# Side-chain replacements in a minibinder against an Arm DNA-binding domain-containing protein

The target is an Arm DNA-binding domain-containing protein from Flavobacteriaceae.

Target sequence: MKNAVSFGIIFTPKLSKAKNGTAPLYARITVNGERIELSLKRRITLSLWNEKRSRLKGYSEESLQVNKSLDRIFNKIYEAFRQLQEENKHLSAKSHSLKISKTI

Starting binder: GKKKRKAIRVREILKELLSLIFNNELSEAQLKKIEQKVLKISDPKIRLIFQIRLKAYEIVLEDFPDGNDEFRKEGAESVKKLEELLKKLEEAQ

Modelled complex:
């Protein structure tokens, strides 16, 4: 699968918008070198943020609730990407340098 | 070339559309209208990027539905800007 589309998701607070020890949380999605950012519409406590894990530390209600949502969001976006990538395989020339008719 | 410049212009218009969506001054019906226009984007690479972004927005909205209360008001200026951007997108393709 060396020719698969490059895809990544991380979550990161936007420190430039930090206020009162919190900052808004964003998803950063990378698709073939193109970076897409979107707000998760939630502020998080910065002292609890673990940058390497892209998750909140500890077992507070905030940490458990937010981390569960981040896991769910990650999985749903990844699955959406896989579905869209599968749809695009019918348009790819990689399968023998032939034009392939759309099945839509 | 000329086709490369069109692709760059379409990409810039789409970035502006995404920024407008972040303002949260658009109704769900208007967001679905944007989705339908995205399906008509002829460049499959650009279409994929935009499709993922819109899907990600829908997923986030499902998880944090009450996060938009302070921005729930539909802004007439945002609606007008949306219509301008959709027209520019159609003309650029």
């Amino acid at each position: 699968m060396k020719n698969a589309v490059s895809f990544g998701i991380i979550f990161t607070p936007k420190l430039s918008k930090a206020k009162n020890g919190t900052a808004p949380l964003y998803a950063r999605i990378t698709v073939n070198g193109e970076r897409i950012e979107l707000s998760l519409k939630r502020r998080i406590t910065l002292s609890l943020w673990n940058e390497k894990r892209s998750r909140l530390k500890g077992y507070s209600e905030e940490s458990l609730q937010v981390n569960k949502s981040l896991d769910r969001i990650f999985n749903k976006i990844y699955e959406a990407f896989r579905q869209l990538q599968e749809e695009n395989k019918h348009l790819s020339a990689k399968s023998h340098s032939l034009k392939i008719s759309k099945t839509i | 070339g000329k086709k490369k410049r069109k692709a760059i212009r379409v990409r810039e218009i789409l970035k502006e559309l995404l920024s407008l969506i972040f303002n949260n001054e658009l109704s769900e019906a208007q967001l679905k209208k944007i989705e339908q226009k995205v399906l008509k984007i002829s460049d499959p690479k650009i279409r994929l990027i935009f499709q993922i972004r819109l899907k990600a927005y829908e997923i986030v909205l499902e998880d944090f539905p009450d996060g938009n209360d302070e921005f729930r008001k539909e802004g007439a200026e945002s609606v007008k800007k949306l219509e301008e951007l959709l027209k520019k997108l159609e003309e650029a393709q």

All structures and binding outcomes here are computed predictions rather than measurements.

## The edges of the interface

Replacing binder Leu48 with Gly, Glu62 with Arg and Asp63 with Glu, all in helix 3, leaves the ranking about level. Gly48 gives up packing against target Val31 and only grazes Leu84, while Arg62 loses the salt bridge to target Lys76. Glu63 retains the contacts of Asp63. The starting design remains the incumbent, the best design so far and the basis of the next variant.

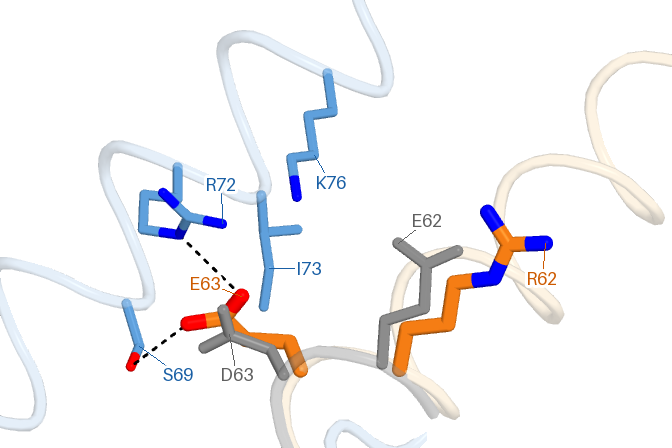
Asp63 to Glu and Glu62 to Arg (old side chains gray, new orange), with target Ser69, Arg72, Ile73 and Lys76 in blue. Each close-up shows one of several predicted models, with close polar atoms joined by dashes; the text counts only contacts that most of the models share.

Phe22 to Trp in helix 1, with Lys55 to Asn in helix 3, ranks worse. Phe22 lies against target Leu38 and Ser39, and Lys55 against target Ala80. The variant cannot be placed reliably, so neither replacement can be singled out.

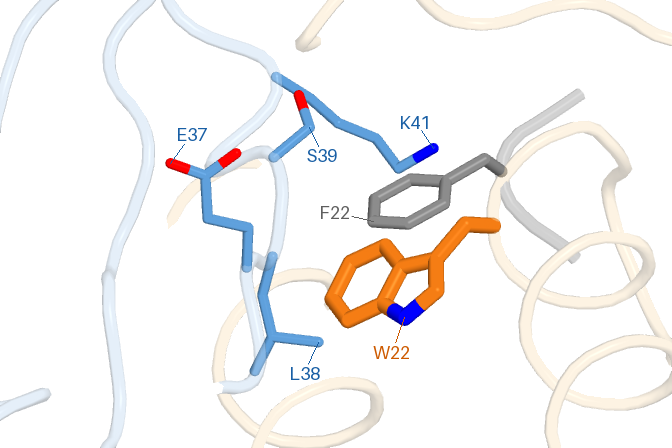
Phe22 to Trp, with target Glu37, Leu38, Ser39 and Lys41.

With Asp63 to Glu alone, predicted affinity rises. Glu63 keeps the hydrogen bond to target Ser69, the salt bridge to Arg72 and the packing against Ile73, and now also packs against the first two. Its extra methylene may let the acid sit more closely, although binder Glu62 loses its salt bridge. This variant becomes the incumbent.

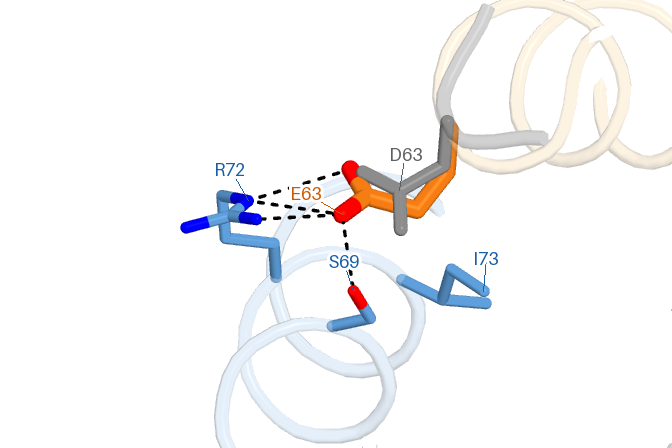
Asp63 to Glu, with target Ser69, Arg72 and Ile73.

Leu18 to Met in helix 1 and Gly67 to Tyr in a loop make no appreciable difference. Neither side chain at position 18 holds a steady contact here, and the new packing of Tyr67 against target Lys41 brings no evident benefit.

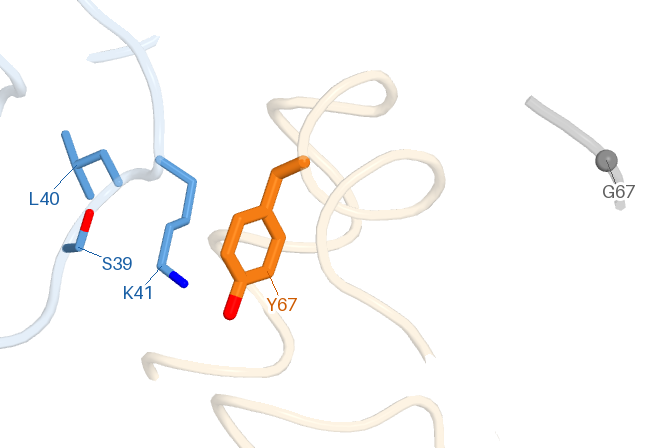
Gly67 to Tyr, with the old binder overlaid on the new pose beside target Ser39, Leu40 and Lys41.

## The hydrophobic center and its surroundings

Pro44 to Glu in a loop, with Leu48 to Phe and Ile49 to Thr in helix 3, ranks alongside the incumbent. The Phe48 ring keeps target Leu84 and adds Val5, Phe81 and Gln85, whereas the smaller Thr49 loses target Glu34 and Ile36. Glu44 merely brushes target Asn88. Gains and losses may cancel.

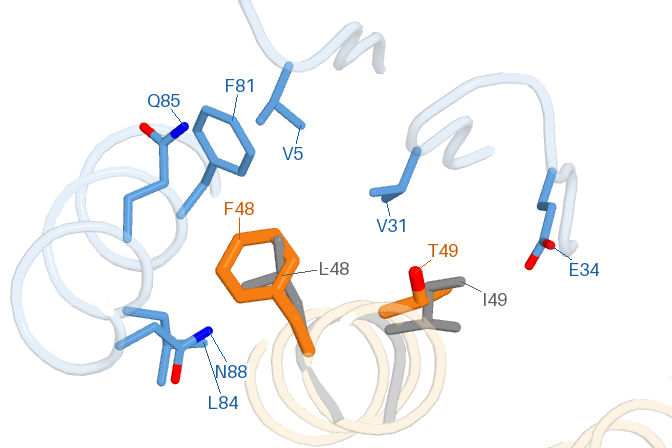
Leu48 to Phe and Ile49 to Thr, with target Val5, Val31, Glu34, Phe81, Leu84 and Gln85.

Arg53 to Leu in helix 3 leaves predicted affinity essentially unchanged. Both residues contact target Ile36, and leucine also reaches Ile29 and Val31. It seems suited to these nonpolar strand residues, but binder Ile49, Lys55 and Ala56 lose some packing.

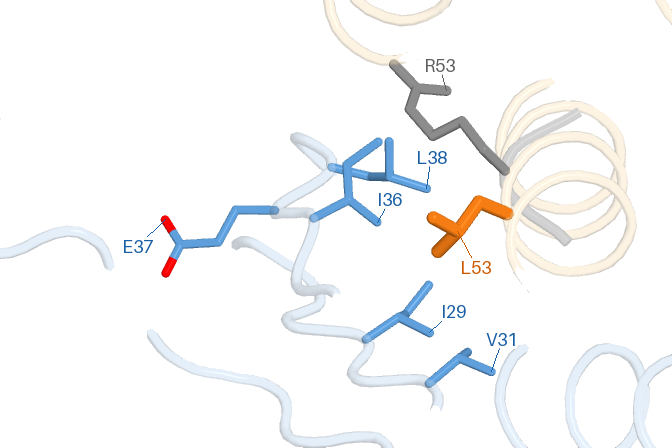
Arg53 to Leu, with target Ile29, Val31, Ile36, Glu37 and Leu38.

The loop replacement Glu25 to Asp is neutral. Neither acid steadily touches the target, and gains elsewhere, including a salt bridge from binder Glu70 to target Arg43, do not lift the ranking.

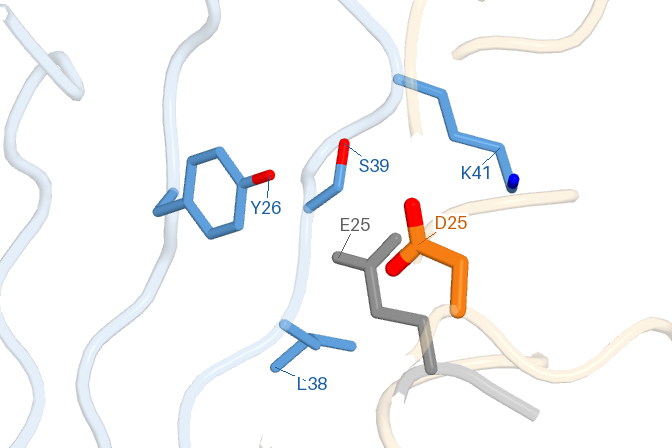
Glu25 to Asp, with target Tyr26, Leu38, Ser39 and Lys41.

Ile49 to Met, Ile52 to Leu and Arg53 to Val together bring no clear change. Position 52 trades target Val31 for Phe7, Ile77, Ala80 and Leu84 while keeping Phe81. Met49 also loses target Val31, and Val53 stays against target Ile36. This part of helix 3 appears to accept several aliphatic shapes.

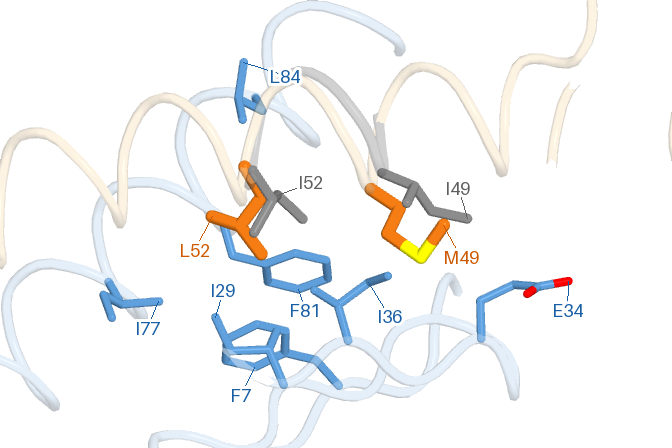
Ile52 to Leu and Ile49 to Met, with target Phe7, Glu34, Ile36, Ile77, Phe81 and Leu84.

The combination of Glu25 to Asp, Ala56 to Val and Glu63 to Ser is disfavored by the calculation. Val56 adds packing against target Ile29, but the short, uncharged Ser63 loses the bonds to target Ser69 and Arg72. That loss is a plausible cause, though a cost from the bulkier Val56 cannot be excluded.

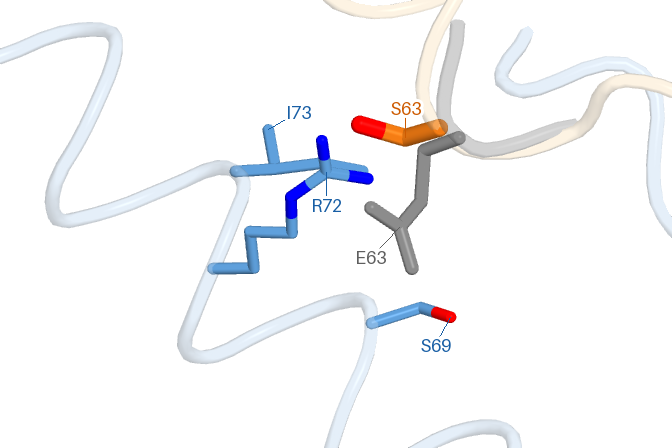
Glu63 to Ser, with target Ser69, Arg72 and Ile73.

With Ile41 to Val, Ile52 to Val and Arg53 to Leu, the modelled interface improves. Val52 keeps target Val31 and Phe81 and adds Leu84, while Leu53 again covers target Ile29, Val31 and Ile36. Loop position 41 has no steady contact before or after. Because Leu53 alone is neutral, the gain probably involves one or both valines. All three replacements are carried forward.

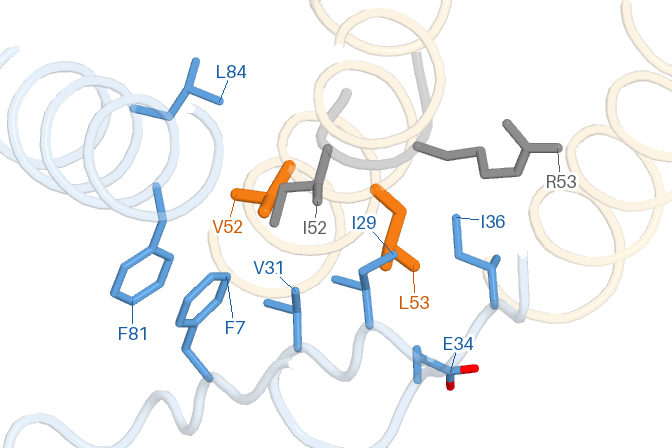
Ile52 to Val and Arg53 to Leu, with target Ile29, Val31, Ile36, Phe81 and Leu84.

## Helix 3 and its flanking loops

The variant with Pro44 to Glu and Phe64 to Asn ranks better and becomes the incumbent. Phe64 had packed against target Leu40, Arg42 and Ile73, yet neither new loop residue holds a steady contact. The binder shifts, bringing Leu48 against target Val31, Ile59 against target Ile73 and Glu63 into a salt bridge with target Lys76. Other contacts disappear, including that of Val52 with target Phe81. The shift may help, but the contacts do not clearly explain the gain.

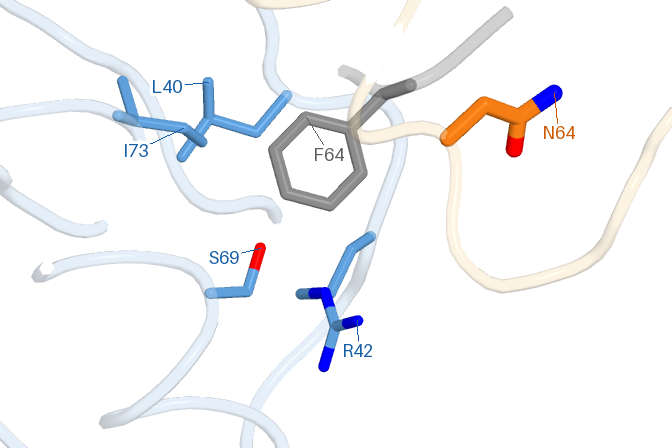
Phe64 to Asn, with target Leu40, Arg42, Ser69 and Ile73.

After Gln51 to Trp, predicted affinity falls sharply. Glutamine packs against target Leu84 and hydrogen-bonds to Asn88. Tryptophan keeps target Leu84 and reaches Ile100, but the hydrogen bond is lost and the pose moves. The site seems to suit a slim polar amide better than a large ring.

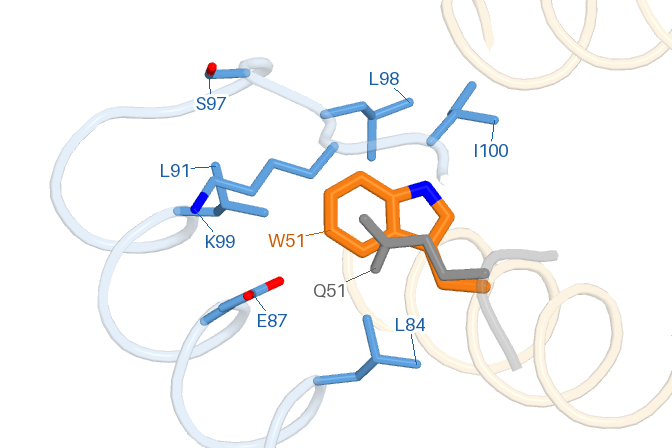
Gln51 to Trp, with target residues including Leu84, Glu87, Leu91 and Ile100.

Arg47 to His, Val52 to Arg and Ala56 to Lys together rank far worse, and no dependable pose emerges. In the incumbent, Arg47 only skims the target, whereas Val52 meets target Val31 and Ile36, and Ala56 meets target Ile77. Burying long, charged side chains against those nonpolar residues is probably costly.

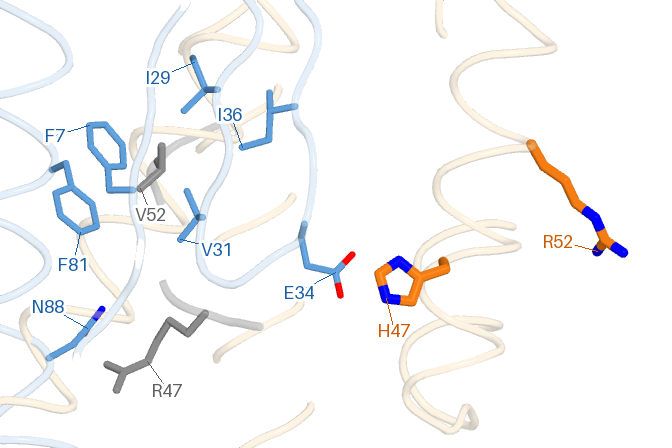
Val52 to Arg and Arg47 to His, overlaid on the earlier pose, with target residues including Val31, Ile36, Phe81 and Asn88.

## Helix 1 beside target Ile36

With Leu18 to Asn, the modelled interface deteriorates. In this incumbent Leu18 rests against target Ile36. The polar asparagine makes no lasting contact, and a new hydrogen bond from binder Glu74 to target Ser39 apparently does not compensate.

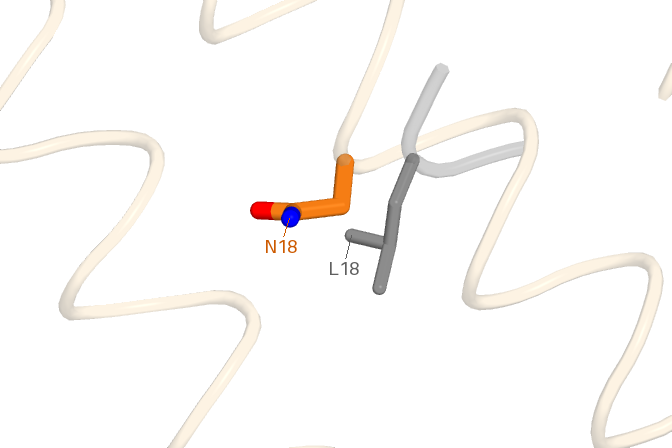
Leu18 to Asn, with the old binder overlaid on the new pose and no target residue near enough to draw.

Leu18 to Ala is also disfavored. Alanine loses target Ile36 and only grazes Glu37 and Leu38. Together with the earlier tolerance of methionine, this suggests that position 18 needs size as well as nonpolar character.

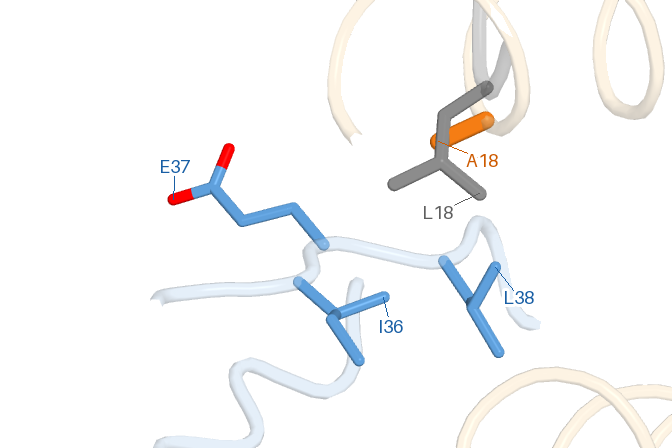
Leu18 to Ala, with target Ile36, Glu37 and Leu38.

## The two ends of helix 3

Ile59 to Lys with Glu62 to Tyr is strongly disfavored, and the complex cannot be modelled with confidence. In the incumbent, Ile59 nestles against target Ile73, Lys76 and Ile77, and Glu62 again pairs with target Lys76. The variant removes that acid and puts a positive charge at a largely nonpolar site beside the target lysine. Since an earlier variant tolerates losing Glu62, Lys59 is the likelier cause.

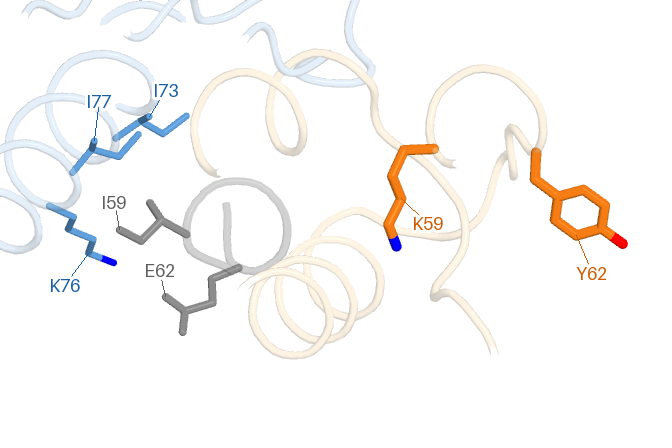
Ile59 to Lys and Glu62 to Tyr, overlaid on the earlier pose, with target Ile73, Lys76 and Ile77.

Leu48 to Gly alone lowers predicted affinity steeply and leaves the pose uncertain. Glycine removes the side chain that meets target Val31 and Leu84, and it may also loosen the helix. The first variant includes the same replacement without a net penalty, so its cost apparently depends on the rest of the binder.

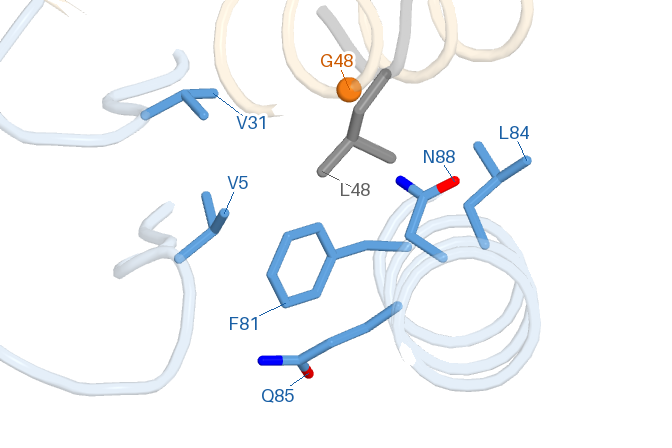
Leu48 to Gly, overlaid on the earlier pose, with target residues including Val5, Val31, Phe81 and Leu84.

## Helix 1 beside target Ser39

Phe22 to Tyr is favored by the calculation and is kept. In the incumbent, Phe22 packs only against target Ser39. Tyrosine also contacts target Leu38 and Lys41 and hydrogen-bonds to the Ser39 backbone, while binder Asp66 gains a salt bridge to target Arg42. A ring bearing a hydroxyl plausibly suits this mix of side chains and accessible backbone.

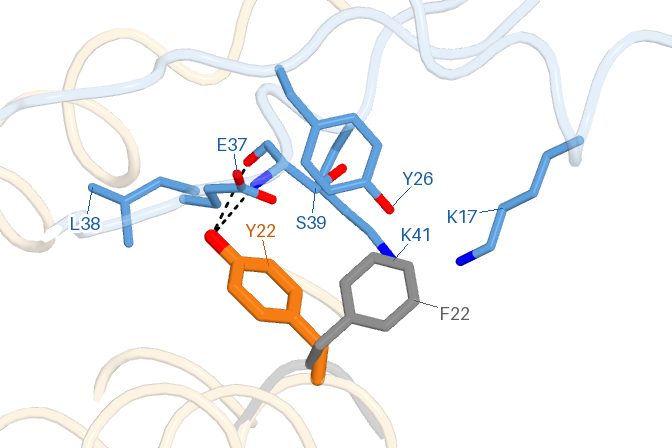
Phe22 to Tyr, with target residues including Leu38, Ser39 and Lys41.

## The whole interface

The best design carries Phe22 to Tyr, Ile41 to Val, Pro44 to Glu, Ile52 to Val, Arg53 to Leu, Asp63 to Glu and Phe64 to Asn. It ranks far better than the start, and its interface is predicted with confidence.

Final binder: GKKKRKAIRVREILKELLSLIYNNELSEAQLKKIEQKVLKVSDEKIRLIFQVLLKAYEIVLEENPDGNDEFRKEGAESVKKLEELLKKLEEAQ

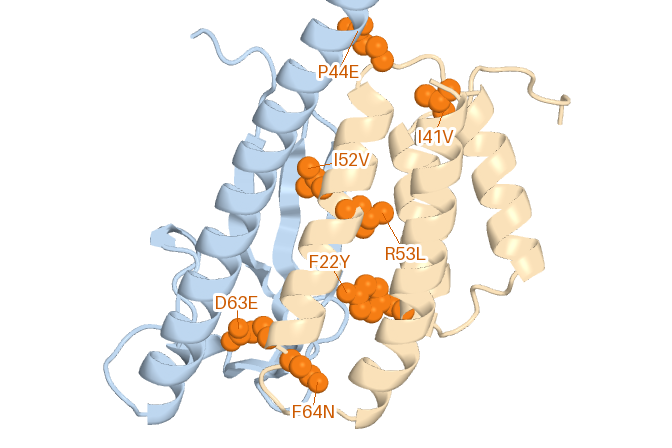
The final complex, with the target pale blue, the binder pale orange and side chains that differ from the start as orange spheres.

The predictions favor a nonpolar face on binder helix 3. Leu48, Ile49, Val52 and Leu53 cover the target's Val31 and Ile36 patch, while the small Ala56 and larger Ile59 meet the target helix around Ile77. Helix 1 contributes a sizeable aliphatic residue at position 18 and tyrosine at 22. At the margins, the favored polar residues are Gln51, facing target Asn88, and Glu63, facing target Ser69 and Arg72. Position 64 does not need an aromatic ring.

The calculation disfavors tryptophan at 51, small or polar residues at 18 and, in the later design, glycine at 48. Combined replacements also caution against positive charges at 52, 56 and 59, serine at 63, and Trp22 paired with Asn55. Added contacts alone do not reliably raise predicted affinity.